# Fitting an antibody to a histidine kinase-like ATPase domain

How can one antibody surface cover hydrophobic side chains while satisfying the charged groups beside them? That is the problem posed by this mostly helical site on a histidine kinase-like ATPase domain protein from Pseudomonadota. All structures and binding outcomes here are computed predictions, and none comes from an assay.

Target sequence: MIRRNFNPHSCDLDENGPESIHRAVALVQLFCTTNMLPPQQRAKLAILAEEAVTNLYDHGEVRPGFSGTLTLRGSSDAVTICLCDSGQPFDPRMESDSDSEAEMPNAERGGGAGLALIRAWADIIDYRSEDGVNRLEMKLRD

Starting antibody Fv: VH: QITLKESGPTLVKPTQTLTLTCTFSGFSLSTDGIHVSWIRQPPGKALEWLALITSSGFKVNNPSLKSRLTVTKDTSKNQVVLTMTNMDPVDTATYYCARSESGFAFDYWGQGTLVTVSS VL: DIQMTQSPSSLSTSVGDRVTITCRASQGISDELAWYQQKPGKAPKLLIYEASSLYSGVASRFSGSGSGTDFTFTISSLQPEDVATYFCQQTETFPSTFGQGTKLEIK

Structure prediction before any mutation:
């Protein structure tokens, strides 16, 4: 099979969470159209990106001056998602087995469960937090 | 108390368009990480997932039905609407709306509404 | 699409017995599997997600195990209120798909 490198796509994330999440989903759709990703992979990537960005706003202590970048890149072999932000550090690889099994029916739980989907649909390649900047790199499974 | 309720016609003629509404109470559709799906169950058969809409409005349709399905969300009315075109007797089923939170296991379901397609 | 095959299709057993139902996926789904209970005329009720995680408020006699393609659902001691149809759902990819169900009855 011939490996094809994808054109990278990026968007800015700011203190307006809902607008930033919409930009992220729109970015995924453009990336997938440009690079002709298979339909199942496109749906998983879009939802994964939505959940990952939502998690930033639910856990990241967003304030005026918050900034971040979502970058999508890779090749036909592997799609990667890079998230950079100025929020509170939170490594998604930190184990909290059933500790975050708060009651699911409560609307307050909306963003916290995004970690389960990230772990199910992505491999975390790297997480770093230095000088007020967090960087998360993930690879979409299959 | 969280509840979902389907509403719409119970009898549809072949070729007509079905429109079903799911109305939510006990939580807001604007809550991040809450996703809504439509699922149907033909009498005596397995459940079939039809479509979903995410908290941000992203939509995924079952590929086998994608040209027939439209899902929309009205956050101000706390409603999700399914439209399904060109109904056929094989589409006779109980139609459910269901929610999921970060994933696609459905923790709350509507009671379901039986839609019969016959001439 | 990923096909989900349940076994058995029906089961009749006694109160207090251990019940085992299996679900097989046509390809690997990791632990992305949920189990539901459905009583006649009612909507499904989520029991287990991620193959083995018990949903909040569900009785501890219900359990699940497995990964990959082979999954097991167990009721450790059958109660009269457990008469229902049970089915699995893969949550790994789209379209999400369901097993055909296992009808559980008491002798």

Numbering is sequential along each chain. Antibody residues are marked VH or VL, and unmarked residues belong to the target. Each variant is compared with the parent sequence, the best design so far.

In the starting model, CDR-H1 meets E51 and T54, while CDR-H2 hydrogen-bonds to E50 and covers a patch around A46. CDR-H3 reaches A113 and W121, and CDR-L3 lies against K44, I47 and W121.

## The acidic helix face and CDR-L3

What happens when VH T54R is combined with VL F94T?

Predicted binding is greatly reduced. In the parent sequence, VH T54 hydrogen-bonds to E50, and VL F94 rests against A43, K44, I47 and W121. The variant cannot be placed reliably on the target. Arginine may be too long for the first site, or threonine too small for the second.

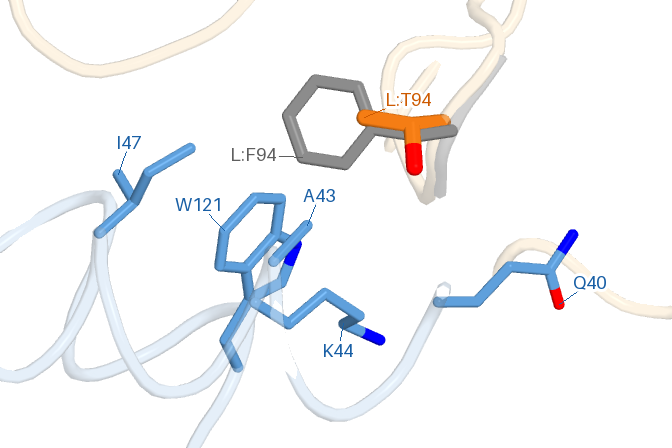
VL F94T is overlaid on the parent pose near target A43, K44, I47 and W121, with the old side chain gray, the new one orange and target residues blue. In every panel, a dashed line is a polar contact in that particular model; the text counts only contacts that most of the models share.

How does VH D32S/H35Y fare?

It comes out ahead in the prediction and becomes the parent sequence. VH S32 still touches target T54 but removes a negative charge near D58. VH Y35 keeps the histidine's hydrogen bond to E51 and adds packing against I47 and L117, although VH F104 loses I47. Less repulsion and fuller packing could both contribute.

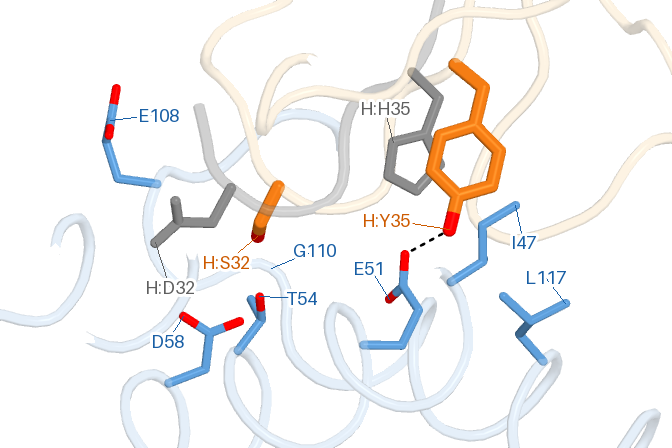
VH D32S/H35Y is shown with target I47, E51, T54, D58 and L117.

What follows from VH Y35F with VL E92Q?

The calculation disfavors the pair. VH F35 still contacts I47 and L117 but lacks the hydroxyl that bonds to E51. VL Q92 retains a backbone hydrogen bond with W121 while losing the salt bridge and backbone bond with K44. Either polar loss could explain the decline.

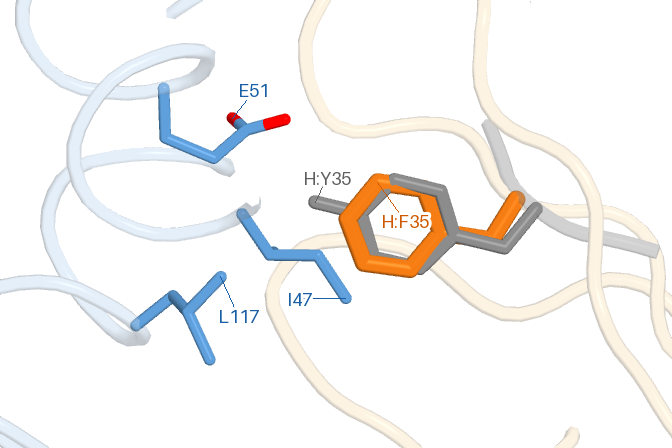
VH Y35F appears beside target I47, E51 and L117.

Where does VL T93W/F94L leave the design?

It falls far behind in the prediction, with no dependable binding geometry. VL T93 only grazes Q40 and K44, whereas VL F94 is well packed. Tryptophan may crowd the edge of the site while leucine covers less of the surface beneath the original ring.

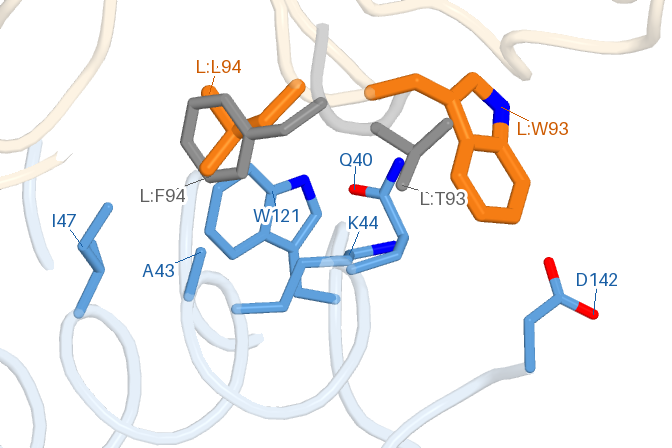
VL T93W/F94L is shown with target Q40, K44, I47 and W121.

What is the effect of VH S32H with VL E50Y?

The variant underperforms in silico. VH H32 keeps the contact with target T54 and gains a hydrogen bond to D58. However, VL Y50 trades a salt bridge with R119 for packing against A116, and VH S102 loses its bond to the A113 backbone. The losses appear to outweigh the gains.

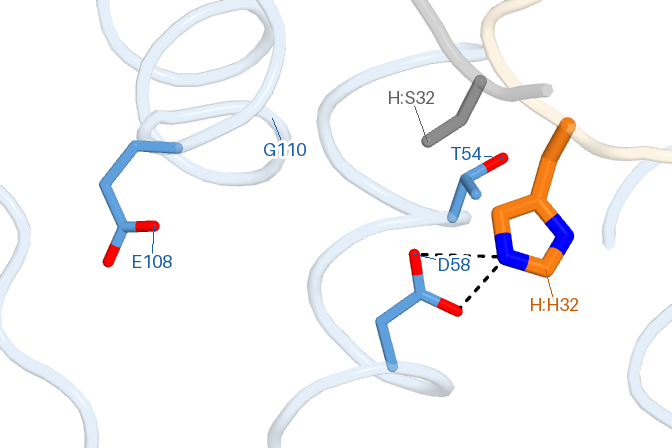
VH S32H is drawn near target T54 and D58.

How does the calculation treat VL T93W/F94W?

It strongly disfavors this variant and finds no trustworthy pose. Two bulky indoles replace a lightly engaged threonine and the phenyl ring lying against I47 and W121. Crowding is plausible, but cannot be assigned to either substitution.

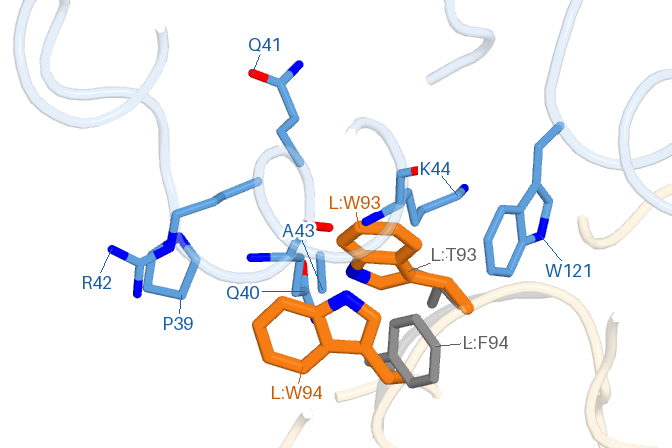
VL T93W/F94W is overlaid on the parent pose near target Q40, A43, K44 and W121.

## CDR-H2 and the patch around target A46

What does VH F58G/R99N do?

Predicted binding drops sharply, and the antibody's placement becomes uncertain. Glycine removes a ring that spans V25, Q29, A43, A46 and I47, while VH R99 only brushes N106. Lost packing is a likely cause, though either substitution could also alter loop shape.

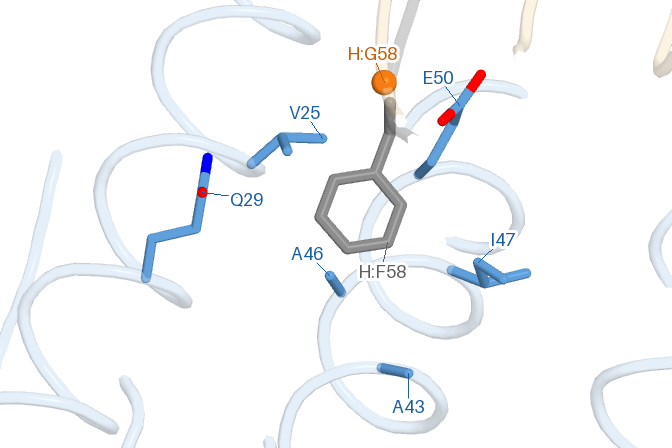
VH F58G is overlaid on the parent pose beside target V25, Q29, A43, A46 and I47.

How does VH L52F/F58D compare with the parent sequence?

It comes out far behind in the prediction and adopts a different pose. VH D58 leaves the phenylalanine's patch for T33 and a salt bridge with R42. VH F52 contacts L30 and T33, whereas the leucine has no consistent partner. The original, largely nonpolar patch probably suits a carboxylate poorly.

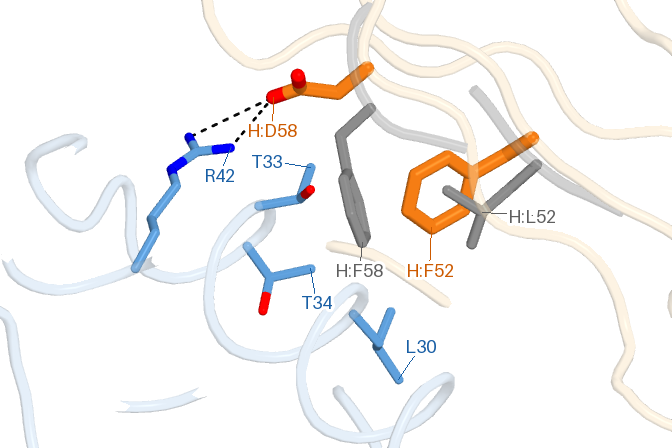
VH L52F/F58D is shown near target L30, T33 and R42, with the parent antibody overlaid on the new pose.

What comes of VH F58I with VL E92T?

Predicted binding is reduced. VH I58 keeps V25, A46 and I47 and adds E50, but misses Q29 and A43. VL T92 gives up both bonds to K44. As the pose shifts, the VH T54 bond to E50 and the VH Y35 contact with L117 also disappear, and new contacts elsewhere apparently fail to compensate.

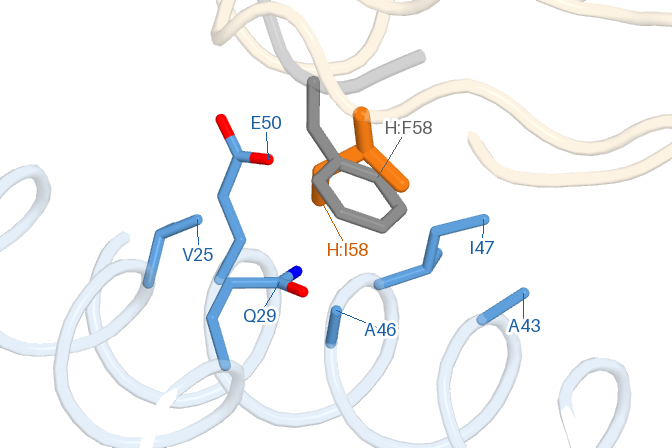
VH F58I appears with target V25, Q29, A43, A46, I47 and E50.

And VH K59Q together with VL F94L?

This variant underperforms badly in silico and has no reliable modelled pose. VH K59 makes no lasting target contact, so suspicion falls on losing the VL F94 ring from A43, K44, I47 and W121. An indirect effect of VH Q59 remains possible.

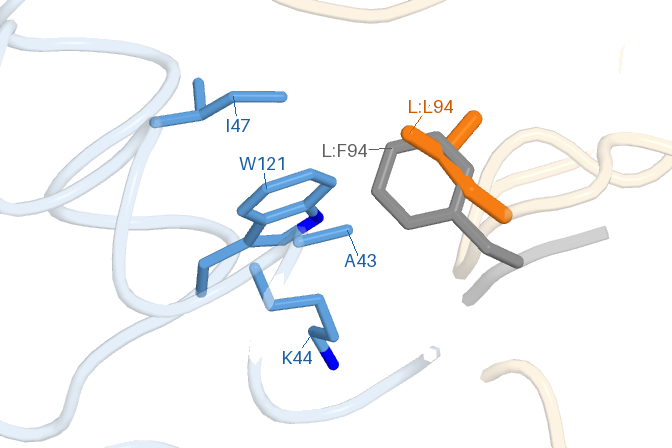
VL F94L is drawn against target A43, K44, I47 and W121.

## CDR-H3 and its neighboring loops

What results from VH E101D with VL F94Y?

The calculation heavily disfavors the pair and leaves the pose unresolved. Aspartate shortens a side chain that touches A113. Tyrosine adds a hydroxyl to the ring lying against I47 and W121, where it may lack room or a polar partner.

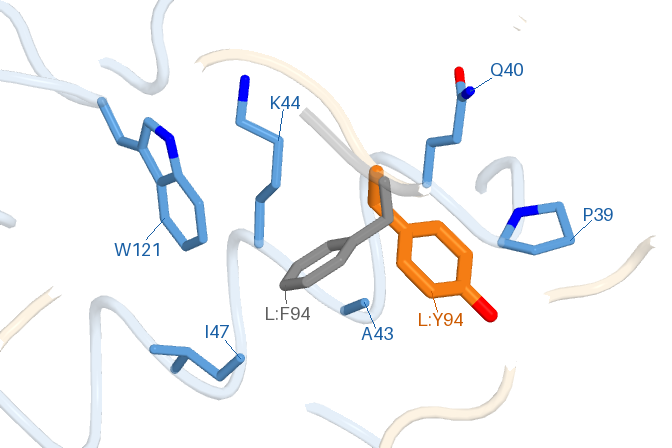
VL F94Y is overlaid on the parent pose near target A43, K44, I47 and W121.

How does VH Y35R/E101D perform?

Predicted binding is essentially unchanged, and the parent sequence stays. VH R35 replaces tyrosine's packing and hydrogen bond with a salt bridge to E51. VH D101 leaves A113 and only skims E108, R109 and G110, while VH S102 loses its A113 bond. The new charge pair may offset these losses.

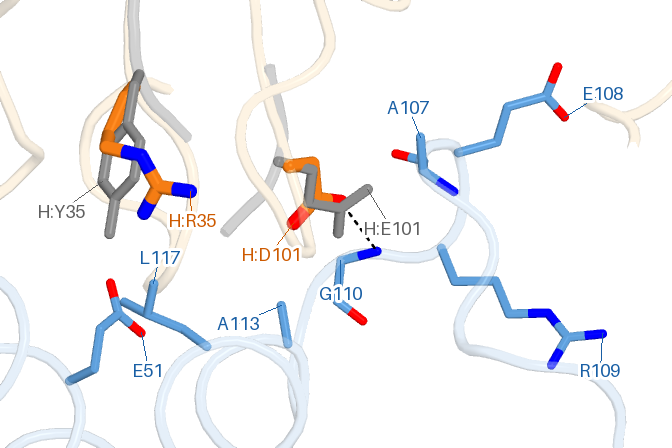
VH Y35R/E101D is shown with target E51, R109, A113 and L117.

What about VH F58L/E101D?

It comes out behind in the prediction. VH L58 retains A46 and I47 but no longer reaches V25, Q29 or A43, and VH D101 contacts P105 instead of A113. Leucine, like isoleucine, seems an incomplete replacement for the broad ring, although neither is tested alone.

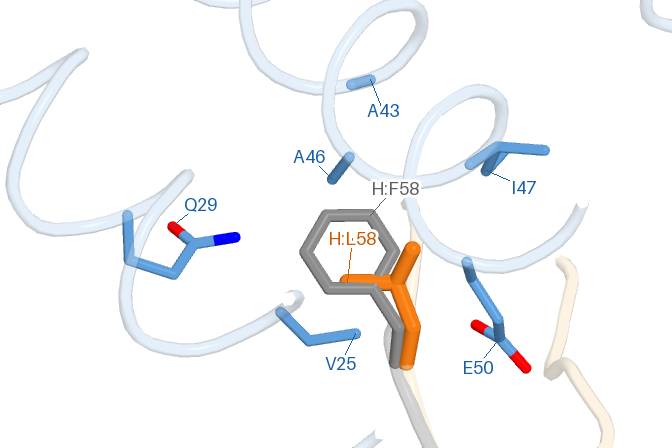
VH F58L appears beside target V25, Q29, A43, A46 and I47.

What happens with VH S102G and VL T93D?

Predicted binding is improved, and this variant becomes the parent sequence. VH G102 gives up serine's hydrogen bonds to E51 and the A113 and G114 backbones, keeping only faint contact. VH S32 now bonds to E51 instead of touching target T54, VH F58 loses I47, and VL D93 settles against Q40, which threonine only grazes. Glycine may let the loops relax, and aspartate may suit nearby K44, but the contacts do not clearly explain the gain.

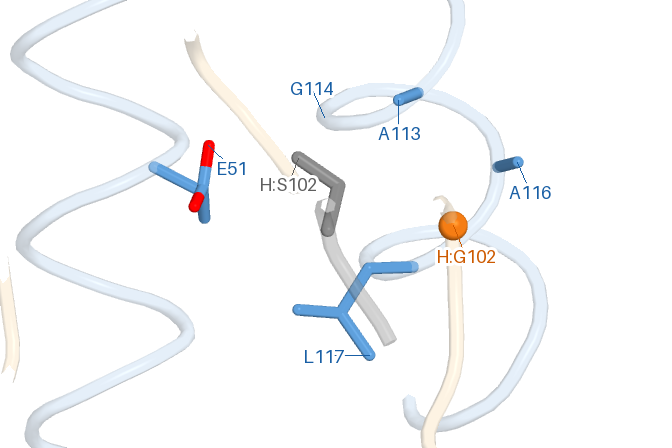
VH S102G is drawn with target E51, A113, G114, A116 and L117.

## The surface around target W121

How does VH F104I with VL F94L turn out?

The variant underperforms in silico. Both new side chains still touch W121, but VH I104 loses L117, and VL L94 loses A43, K44 and I47. The smaller aliphatic groups probably cover this surface less completely than the rings.

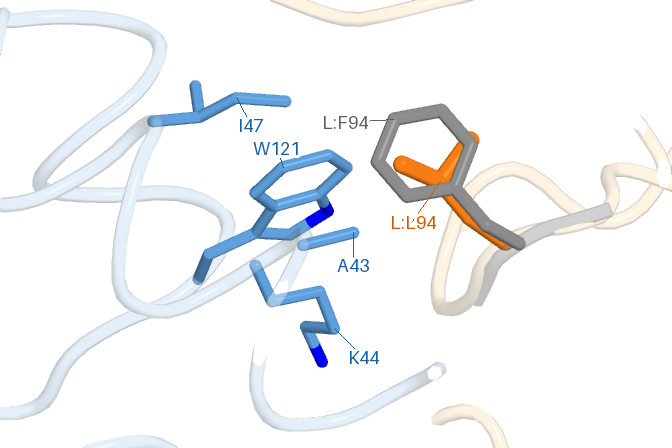
VL F94L is shown beside target A43, K44, I47 and W121.

What does the calculation make of VH G102S/F104I?

It disfavors the pair by a wide margin. The restored serine bonds to the A113 backbone, but VH I104 has no stable contact, whereas phenylalanine lies against L117 and W121. Lost packing may compound the cost of reversing the glycine substitution.

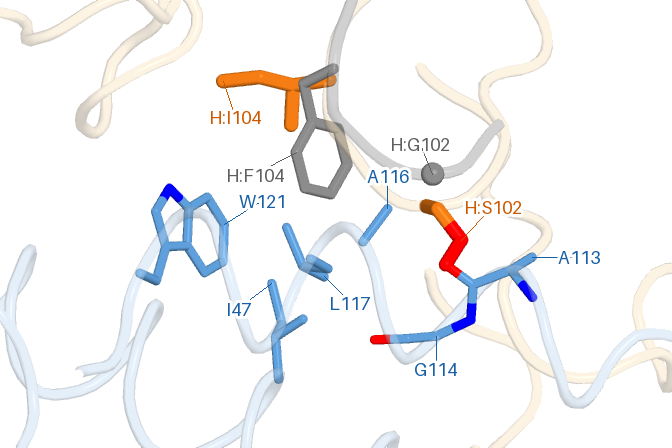
VH G102S/F104I appears with target A113, G114, L117 and W121.

Where does VH G102S with VL F94L stand?

Predicted binding is reduced. VH S102 regains E51 and A113, while VH S32 and VH G33 lose their bonds to E51, suggesting competition for that carboxylate. VL L94 makes a backbone hydrogen bond with Q40 but keeps only W121 among the ring's packing partners. Either substitution may contribute.

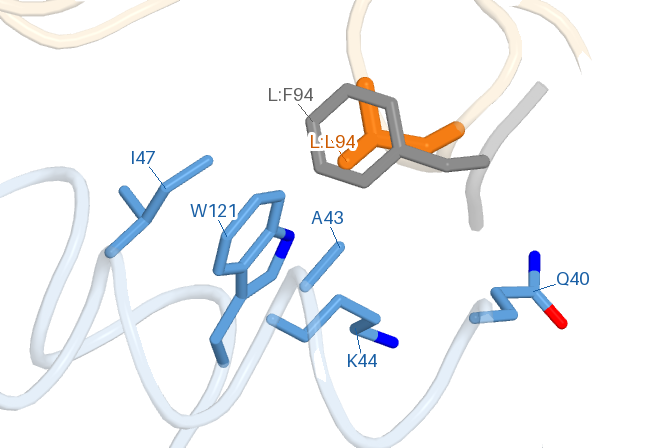
VL F94L is drawn near target Q40, A43, K44, I47 and W121.

## The whole interface

The best design carries VH D32S/H35Y/S102G and VL T93D. It comes out far ahead of the starting antibody in the prediction, with a confidently modelled interface.

Final sequence: VH: QITLKESGPTLVKPTQTLTLTCTFSGFSLSTSGIYVSWIRQPPGKALEWLALITSSGFKVNNPSLKSRLTVTKDTSKNQVVLTMTNMDPVDTATYYCARSEGGFAFDYWGQGTLVTVSS VL: DIQMTQSPSSLSTSVGDRVTITCRASQGISDELAWYQQKPGKAPKLLIYEASSLYSGVASRFSGSGSGTDFTFTISSLQPEDVATYFCQQTEDFPSTFGQGTKLEIK

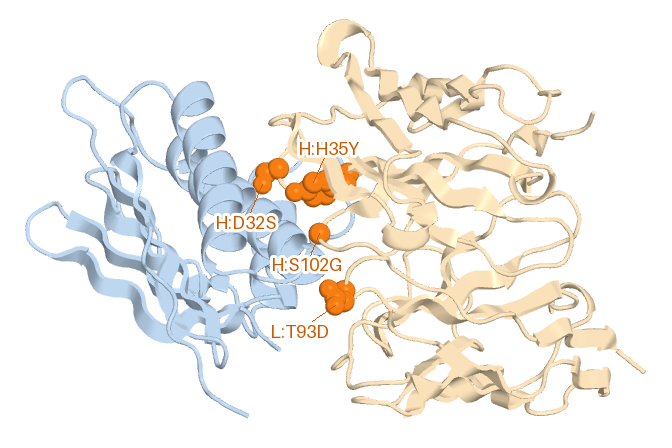
The final complex shows the target in pale blue, the antibody in pale orange and the side chains that differ from the start as orange spheres.

The predictions favor hydrogen-bond donors around the target's glutamates: VH T54, VH S55 and VH S56 at E50, and VH S32, the VH G33 backbone and VH Y35 at E51. Tyrosine at VH 35 also packs against L117, though arginine there comes out about even when paired with VH E101D.

They also favor phenylalanine at VH 58 over V25, Q29, A43 and A46, at VH 104 against L117 and W121, and at VL 94 against A43, K44, I47 and W121. Every variant replacing one of these rings falls behind, although each carries a second substitution. Around them, the preferred design keeps VL E92 paired with K44 and combines VH G102 with VL D93.

The calculations argue against an acid near D58, removing the acids at VL 50 or VL 92, shrinking the three phenylalanines, or adding bulk at VL 93 and VL 94.